Client: The target is a SnoaL-like domain-containing protein from Alphaproteobacteria, perhaps a single domain of it. I have its sequence and that of a 72-residue minibinder.
Target sequence: MTMKIAQAVFALILMGTGTALADTKVLDRHGVTIKAGDLEGVMADYAPDAVVVTPPGAMSPTGVFAGKDVRKLFAILTNKENNPAVRTMETRYVKVNADTTIMHWVQHKGTPKQVSGHDVFVIRGGKILFQTVSIDPPKK
Starting binder: DDDDDEELEFLKEVLKMIKYAARSAGRGNPEIRREVRKVLKSSDIKSLEEVKEVIRELAKILQDHGYSLFFI

The predicted pose of the binder on its target:
């Protein structure tokens, strides 16, 4: 059998409670740094090749932010003057598997300004590799 | 000042992104479209401070109309 080009994509799989604890620390720190308006702190939790996928057509045609574009996205989100709603945010986590956690969030809960959604995070080696964002449509 | 120049270039890219978001929202909302037009027409976007102010004003318009800018 002749192999001319064969490349295996390697996935680093981290197993066990230690990995789960690292995921929780990363997500807790993510919430803290965003609320503090600490862009550099937020970006420290992302892998250099991380990808964030947001709703297409909202912030960009594809909604895909990769590499240095992730920093541009969070530059808007971490400026407290641009995003005062972040201080009202409540979250809860649902662990899906060893690497994947869903974060459900709500802002301005119980008011006419209430906004909610969920993010799916893939975290390995203490760094966010992949994140999706789903935002519920705004009320009125 | 090299630091200010780098920050200005970065924030110009951020401005492009929030302009896109504002235009997207304005396609579905004539009031947003009118408010965004006023901000962009009245702004002389030459300095770091002016870019920051336009970003803030566009973000405020979107949030005032029920759009979340928070992605976590």
């Amino acid at each position: 059998m002749t192999m001319k080009i064969a490349q295996a994509v390697f996935a680093l799989i981290l197993m066990g409670t230690g990995t789960a604890l690292a995921d929780t620390k990363v997500l807790d720190r993510h919430g803290v740094t965003i609320k503090a308006g600490d862009l550099e702190g937020v970006m420290a939790d992302y892998a250099p090749d991380a990808v964030v996928v947001t709703p297409p057509g909202a912030m960009s045609p594809t909604g895909v932010f990769a590499g240095k574009d992730v920093r541009k996205l969070f530059a808007i989100l971490t400026n407290k003057e641009n995003n005062p709603a972040v201080r009202t945010m409540e979250t809860r986590y649902v662990k899906v598997n060893a690497d994947t956690t869903i974060m459900h969030w709500v802002q301005h809960k119980g008011t006419p300004k209430q906004v909610s959604g969920h993010d799916v995070f893939v975290i390995r080696g203490g760094k966010i590799l992949f994140q999706t964002v789903s935002i519920d449509p705004p009320k009125k | 000042d090299d630091d200010d120049d780098e920050e200005l270039e970065f924030l110009k890219e951020v401005l492009k992104m929030i302009k896109y978001a504002a235009r997207s929202a304005g396609r579905g909302n004539p009031e947003i479209r009118r408010e965004v037009r006023k901000v962009l027409k009245s702004s002389d976007i030459k300095s770091l401070e002016e870019v920051k102010e336009v970003i803030r004003e566009l973000a405020k318009i979107l949030q005032d109309h029920g759009y979340s800018l928070f992605f976590i």

Consultant: The structures and binding effects we discuss are all computed estimates, and only experiments could confirm them.

Client: First edit: V14A, in the binder's helix 1. The model doesn't settle on one way of docking the starting design, so I can't say what V14 touches. Does the V14A variant retain less affinity for the target than the working design?

Consultant: No, it is predicted to retain about the same, so V14 stays. The variant has no settled docking either. Both side chains are small and nonpolar, which may be why little changes.

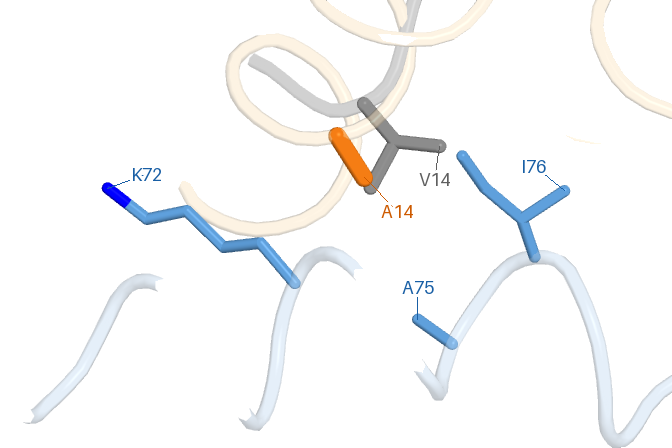
V14A in close-up, with the old side chain gray, the new one orange and target residues K72, A75 and I76 blue. Only one of the repeated predictions is pictured each time, with dashes for its possible hydrogen bonds; a bond that most other predictions lack is treated as absent in the text.

Client: Next, two edits in helix 1 together: F10L and Y20P. The contacts of F10 and Y20 are still unknown. How do they alter the way the binder recognises the target?

Consultant: Predicted recognition worsens, and the working design is unchanged. No reliable contacts appear. Proline disrupts helices, so Y20P is a plausible culprit, but F10L came with it and the two can't be separated.

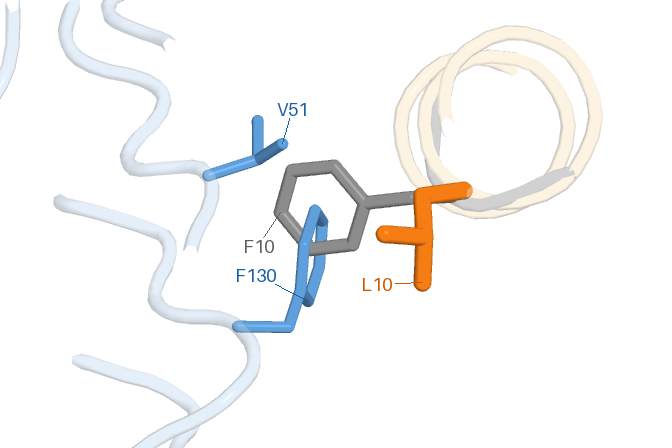
F10L, with the old binder laid onto the new pose and target residues V51 and F130 drawn.

Client: Y20P again, now paired with its neighbour, A21M. Neither old residue has a dependable contact to report. Tag the variant: better, worse or tie?

Consultant: Worse, by prediction, so neither edit is kept. The docking remains unsettled. A proline within helix 1 is again a likely problem, though the larger side chain at 21 could contribute.

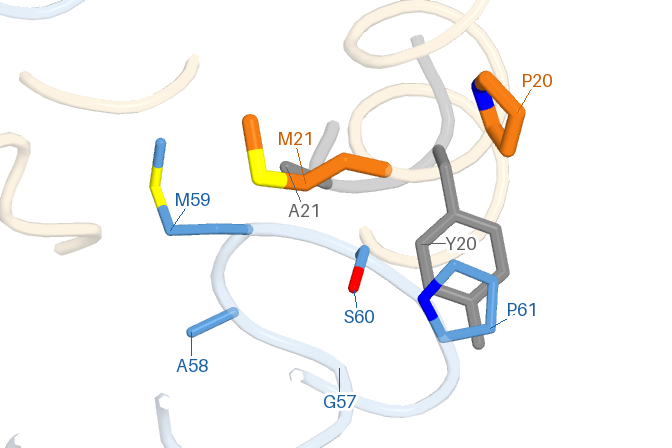
Y20P and A21M, with target residues G57, A58, M59, S60 and P61.

Client: Now the loop at the binder's C-terminal end: F70L with F71T. What those two phenylalanines touch is equally uncertain. Predict the consequence for target engagement.

Consultant: Probably no change in engagement, and the working design keeps both phenylalanines. Two aromatic rings disappear, one for a smaller nonpolar side chain and one for a polar one. With no trustworthy contacts before or after, the model doesn't show why that costs nothing.

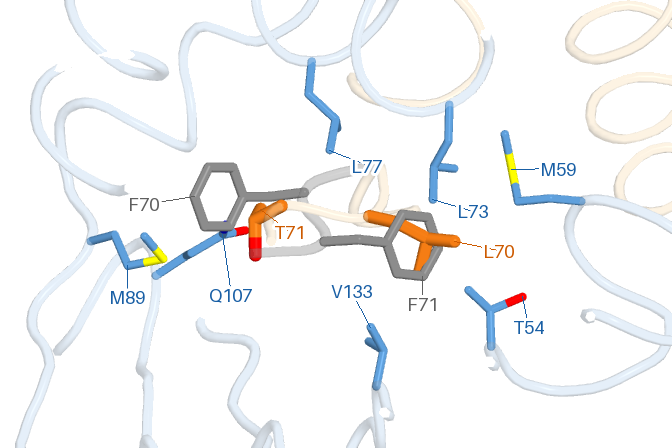
F70L and F71T, with target residues T54, M59, L73, L77, M89, Q107 and V133.

Client: Back to helix 1 for a single edit, A21E. We still lack a firm contact for A21. Would you tell me whether the variant is a gain or a loss for binding?

Consultant: Seemingly a loss in the predictions, so A21 stays. E21 has no clear contacts. The edit swaps a small nonpolar side chain for a larger, charged one, which may suit this position poorly.

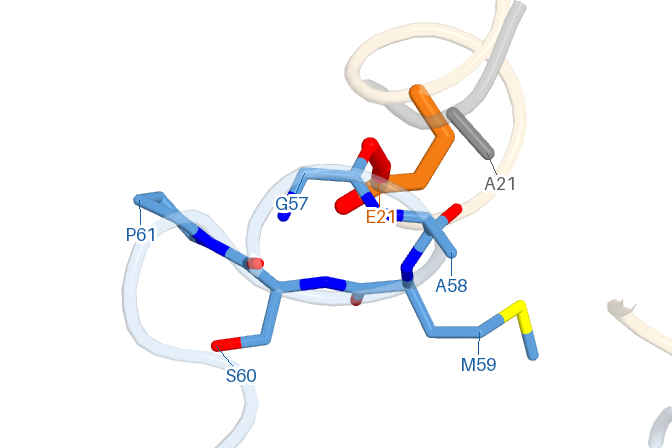
A21E, with target residues G57, A58, M59, S60 and P61.

Client: Helix 3 next, with A59M and Q63N together. Their old contacts are also undefined. Does this variant retain less affinity than the working design?

Consultant: No, it is predicted to hold more, and both edits carry forward. The model now settles on a docking. The binder's M59 packs against target I76 and N82, while N63 lies lightly against N82, P84 and K113. Methionine's longer nonpolar side chain may give helix 3 more reach than alanine, but the gain belongs to the pair.

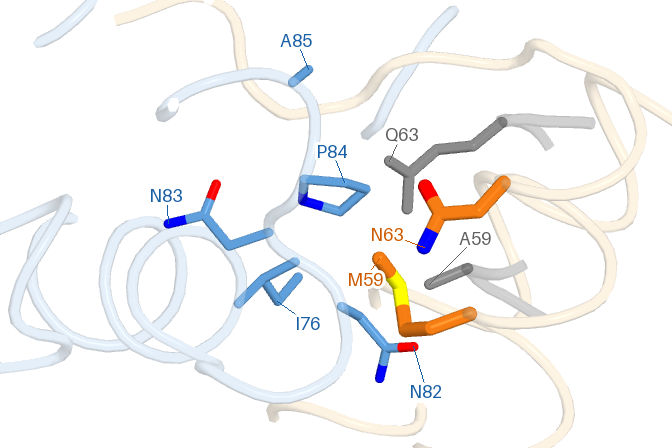
A59M and Q63N, with target residues I76, N82, N83, P84 and A85.

Client: With a docking to look at, I can say that the binder's M17, in helix 1, packs against target M59, F65, K72, L73 and I76. How does M17I alter recognition?

Consultant: Predicted recognition improves greatly, and I17 joins the working design. It keeps M59, F65, K72 and I76 but gives up L73. A shorter contact list doesn't explain so large a gain. Isoleucine is less flexible than methionine, which might help, but that is only an inference.

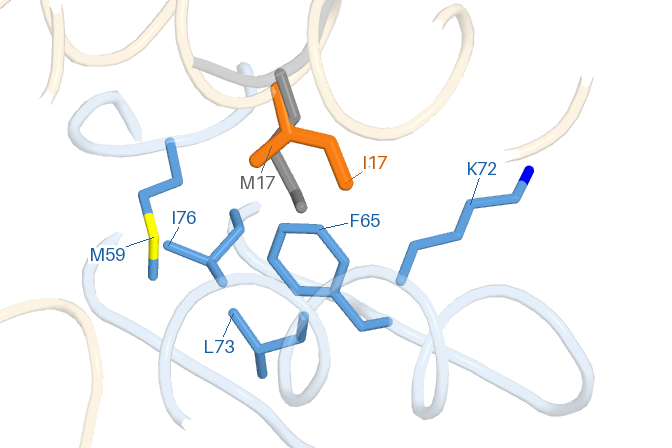
M17I, with target residues M59, F65, K72, L73 and I76.

Client: Further along helix 1 are I18M and Y20L. In the working design I18 packs on target I76, and Y20 covers G57, A58, M59, S60 and P61. Better, worse or tie?

Consultant: Worse, and by a wide margin in the predictions. The working design keeps I18 and Y20. The docking is no longer settled, so the new residues have no contacts to read. Leucine lacks tyrosine's aromatic ring and hydroxyl, a likely handicap at 20, though I18M may share the blame.

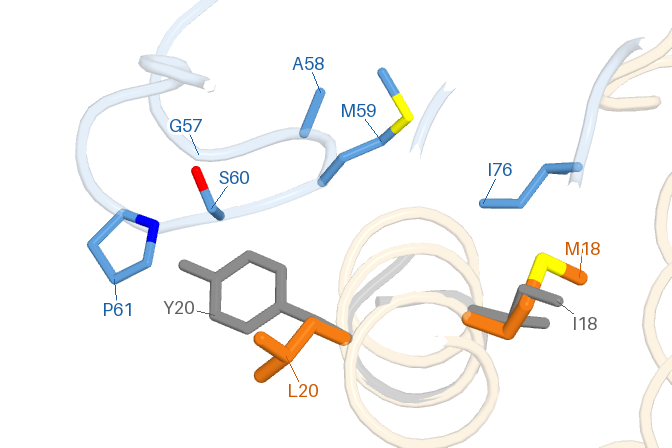
I18M and Y20L, with the variant laid onto the earlier pose and target residues G57, A58, M59, S60, P61 and I76.

Client: What if the ring stays? The next variant has Y20F and E13D. Y20 has the contacts I just listed, and E13, also in helix 1, packs on target K72 and forms a salt bridge with it. Predict the consequence for engagement.

Consultant: Probably much weaker engagement, so neither edit is adopted. Again the docking is lost. Phenylalanine keeps the ring but lacks the hydroxyl, so that polar group may matter. E13D keeps the negative charge on a shorter side chain, and this pair alone can't say which edit hurts.

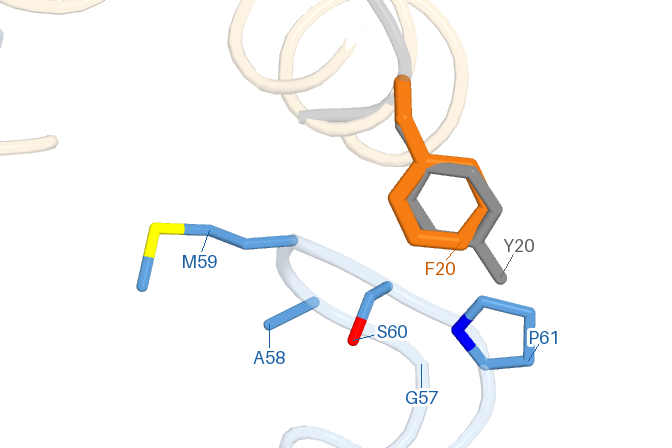
Y20F, with the variant laid onto the earlier pose and target residues G57, A58, M59, S60 and P61.

Client: R27Q and F71M, then. R27, at the far end of helix 1, has only a light contact with target G57. F71, in the C-terminal loop, packs on M59 and L77. Gain or loss?

Consultant: Seemingly neither; the predictions call it a wash, and the working design stands. Q27 has no lasting contact, and M71 packs on target W105 instead. Methionine is also large and nonpolar, which may let it stand in for phenylalanine here.

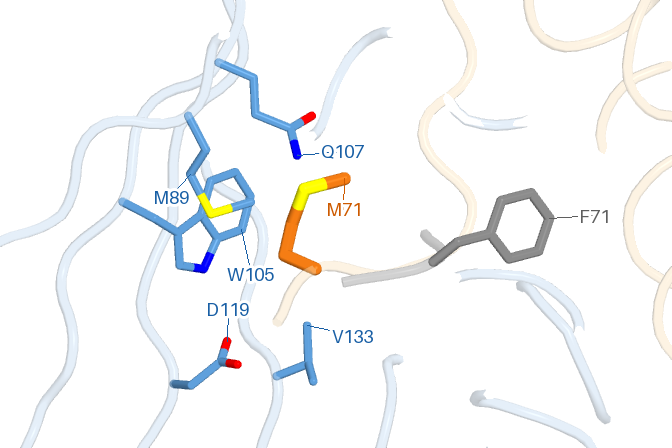
F71M, with the old binder laid onto the new pose and target residues M89, W105, Q107, D119 and V133.

Client: Staying in that loop, L69A and F70H. L69 has no steady contact with the target, while F70 packs on M59. Does the variant retain less affinity than the working design?

Consultant: Yes, it is predicted to retain less, so both edits are dropped. A69 gains packing on target V115, and H70 sits against I135, so new contacts don't guarantee a better design. Histidine is more polar than phenylalanine, which may suit nonpolar surroundings less well, but the two edits aren't separated.

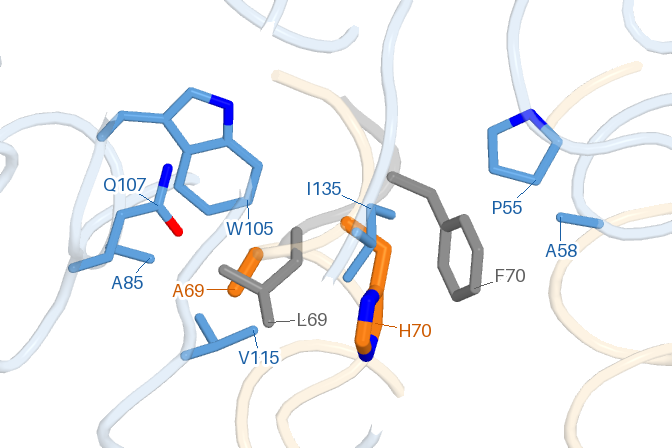
L69A and F70H, with target residues P55, A58, A85, W105, Q107, V115 and I135.

Client: The same loop again, with S68P and I72G. S68 lightly contacts target A85 and Q107, and I72 packs on M89. How do these edits alter recognition?

Consultant: Predicted recognition improves, and both edits carry forward. P68 packs on target V115 and I135, and the backbone of G72 hydrogen-bonds to H30. In helix 3, R56 trades a salt bridge with target E81 for packing on N82, and the binder's M59 moves from I76 to N79 and N83. Proline offers V115 and I135 a more nonpolar surface than serine, a plausible help, but the credit is shared.

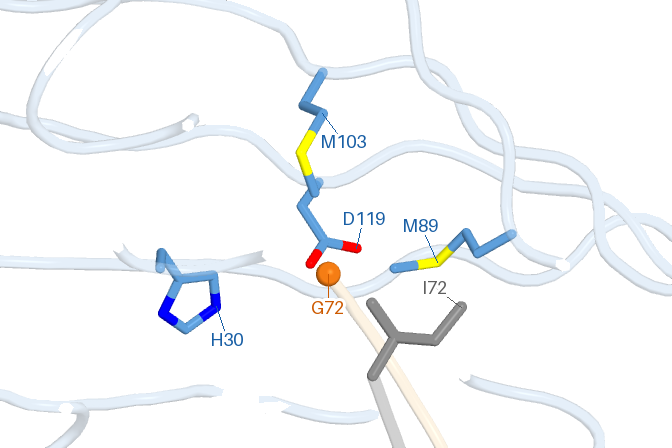
I72G, with the old binder laid onto the new pose and target residues H30, M89, M103 and D119.

Client: Now V14I, alone in helix 1. V14 packs on target K72 and I76. Better, worse or tie?

Consultant: Worse, by prediction, so valine stays. I14 touches the same two residues. Elsewhere, the binder's M59 returns to I76 and loses N79 and N83, and R56 loses N82. The extra bulk at 14 may disturb how helix 3 sits.

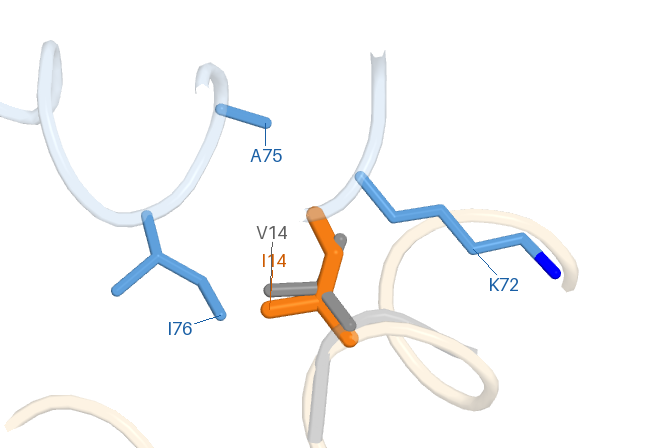
V14I, with target residues K72, A75 and I76.

Client: V14I once more, this time with D3E near the start of helix 1. D3 has no steady target contact, and V14 still packs on K72 and I76. Predict the consequence.

Consultant: Probably weaker engagement, and the working design is unchanged. E3 makes no steady contact either. I14 adds A75 to K72 and I76, yet the binder's M59 again loses N79 and N83. D3E merely swaps one acid for another, so the added bulk at 14 remains the likelier reason.

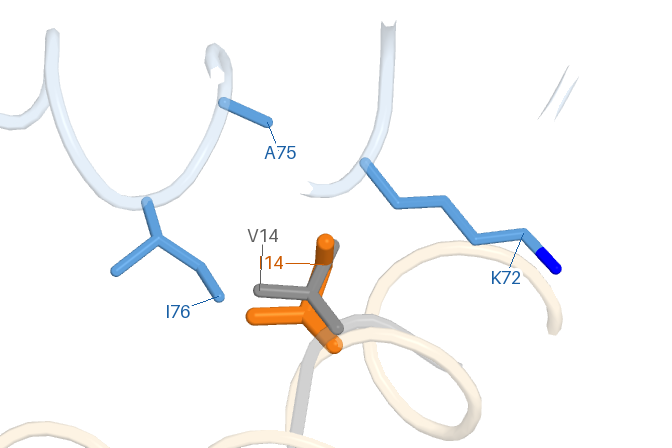
V14I from the variant that also carries D3E, with target residues K72, A75 and I76.

Client: I32M in helix 2 and R56K in helix 3 come next. I32 has no steady target contact, and R56 packs on N82. Gain or loss?

Consultant: Seemingly neither; predicted binding is about level, and the edits aren't carried forward. M32 still has no steady contact, and K56 still packs on N82. Lysine keeps arginine's positive charge and a long side chain, which may be enough.

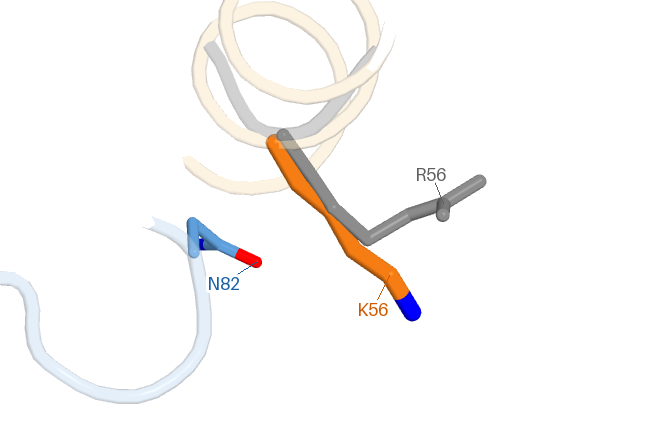
R56K, with target residue N82.

Client: And E13D with S24A, both in helix 1? E13 packs on and salt-bridges K72, while the side chain of S24 hydrogen-bonds to the backbone of G57. Does this variant retain less affinity?

Consultant: No, it is predicted to retain about the same, and the working design stays as it is. D13 preserves the packing and the salt bridge, as its shared negative charge would allow. A24 loses the hydrogen bond and only grazes G57 and A58, at no visible cost. E13D being tolerated here also shifts suspicion for the earlier large loss towards Y20F, although the working design has changed since.

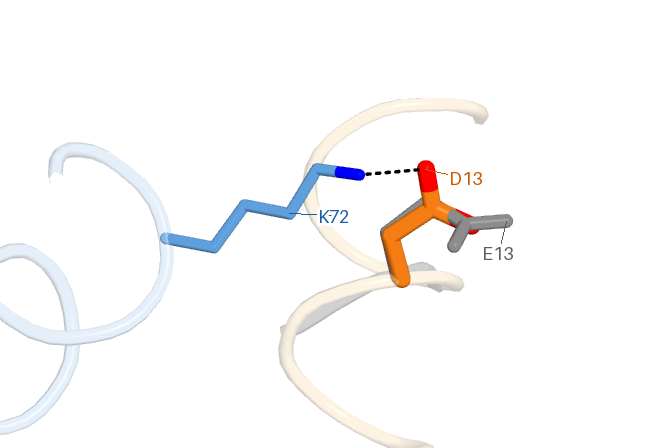
E13D, with target residue K72.

Client: Which design stands as the best overall?

Consultant: The one carrying A59M, Q63N, M17I, S68P and I72G, predicted to be far better than the start and with a well-settled modelled interface.
Final design: DDDDDEELEFLKEVLKIIKYAARSAGRGNPEIRREVRKVLKSSDIKSLEEVKEVIRELMKILNDHGYPLFFG

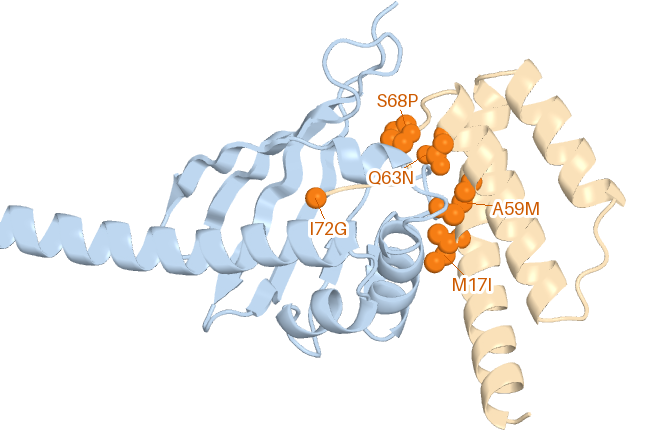
The whole final complex, with the target pale blue, the binder pale orange and the side chains that differ from the start as orange spheres.

Client: So what does this target want from a binder?

Consultant: The predictions favor a helix 1 that lays a nonpolar face on the target, with an acid beside it. Keep tyrosine at 20, over target G57 to P61: every replacement tried there falls in a losing variant, even phenylalanine, though always alongside another edit. Isoleucine suits 17, against M59, F65, K72 and I76. Valine suits 14, where isoleucine looks too bulky. Keep 21 small and uncharged; A21 packs on target M59, and glutamate alone is predicted to hurt. At 13, either acid can pair with K72.

In helix 3, methionine at 59 and asparagine at 63 serve the N79 to P84 stretch and K113, but they were only tested together. A long, positively charged side chain at 56 suits N82.

In the C-terminal loop, proline at 68 meets V115 and I135, and glycine at 72 reaches H30 through its backbone; they too share their credit. Phenylalanine at 70 packs on I135, and histidine there is doubtful, since it was tried only with L69A. Position 71 looks more forgiving, as does the hydrogen bond from S24.

Avoid proline in the middle of helix 1, charge at 21 and extra bulk at 14. And don't judge an edit by its contacts alone: M17I loses one and is predicted to gain greatly, while V14I keeps its own and is predicted to lose.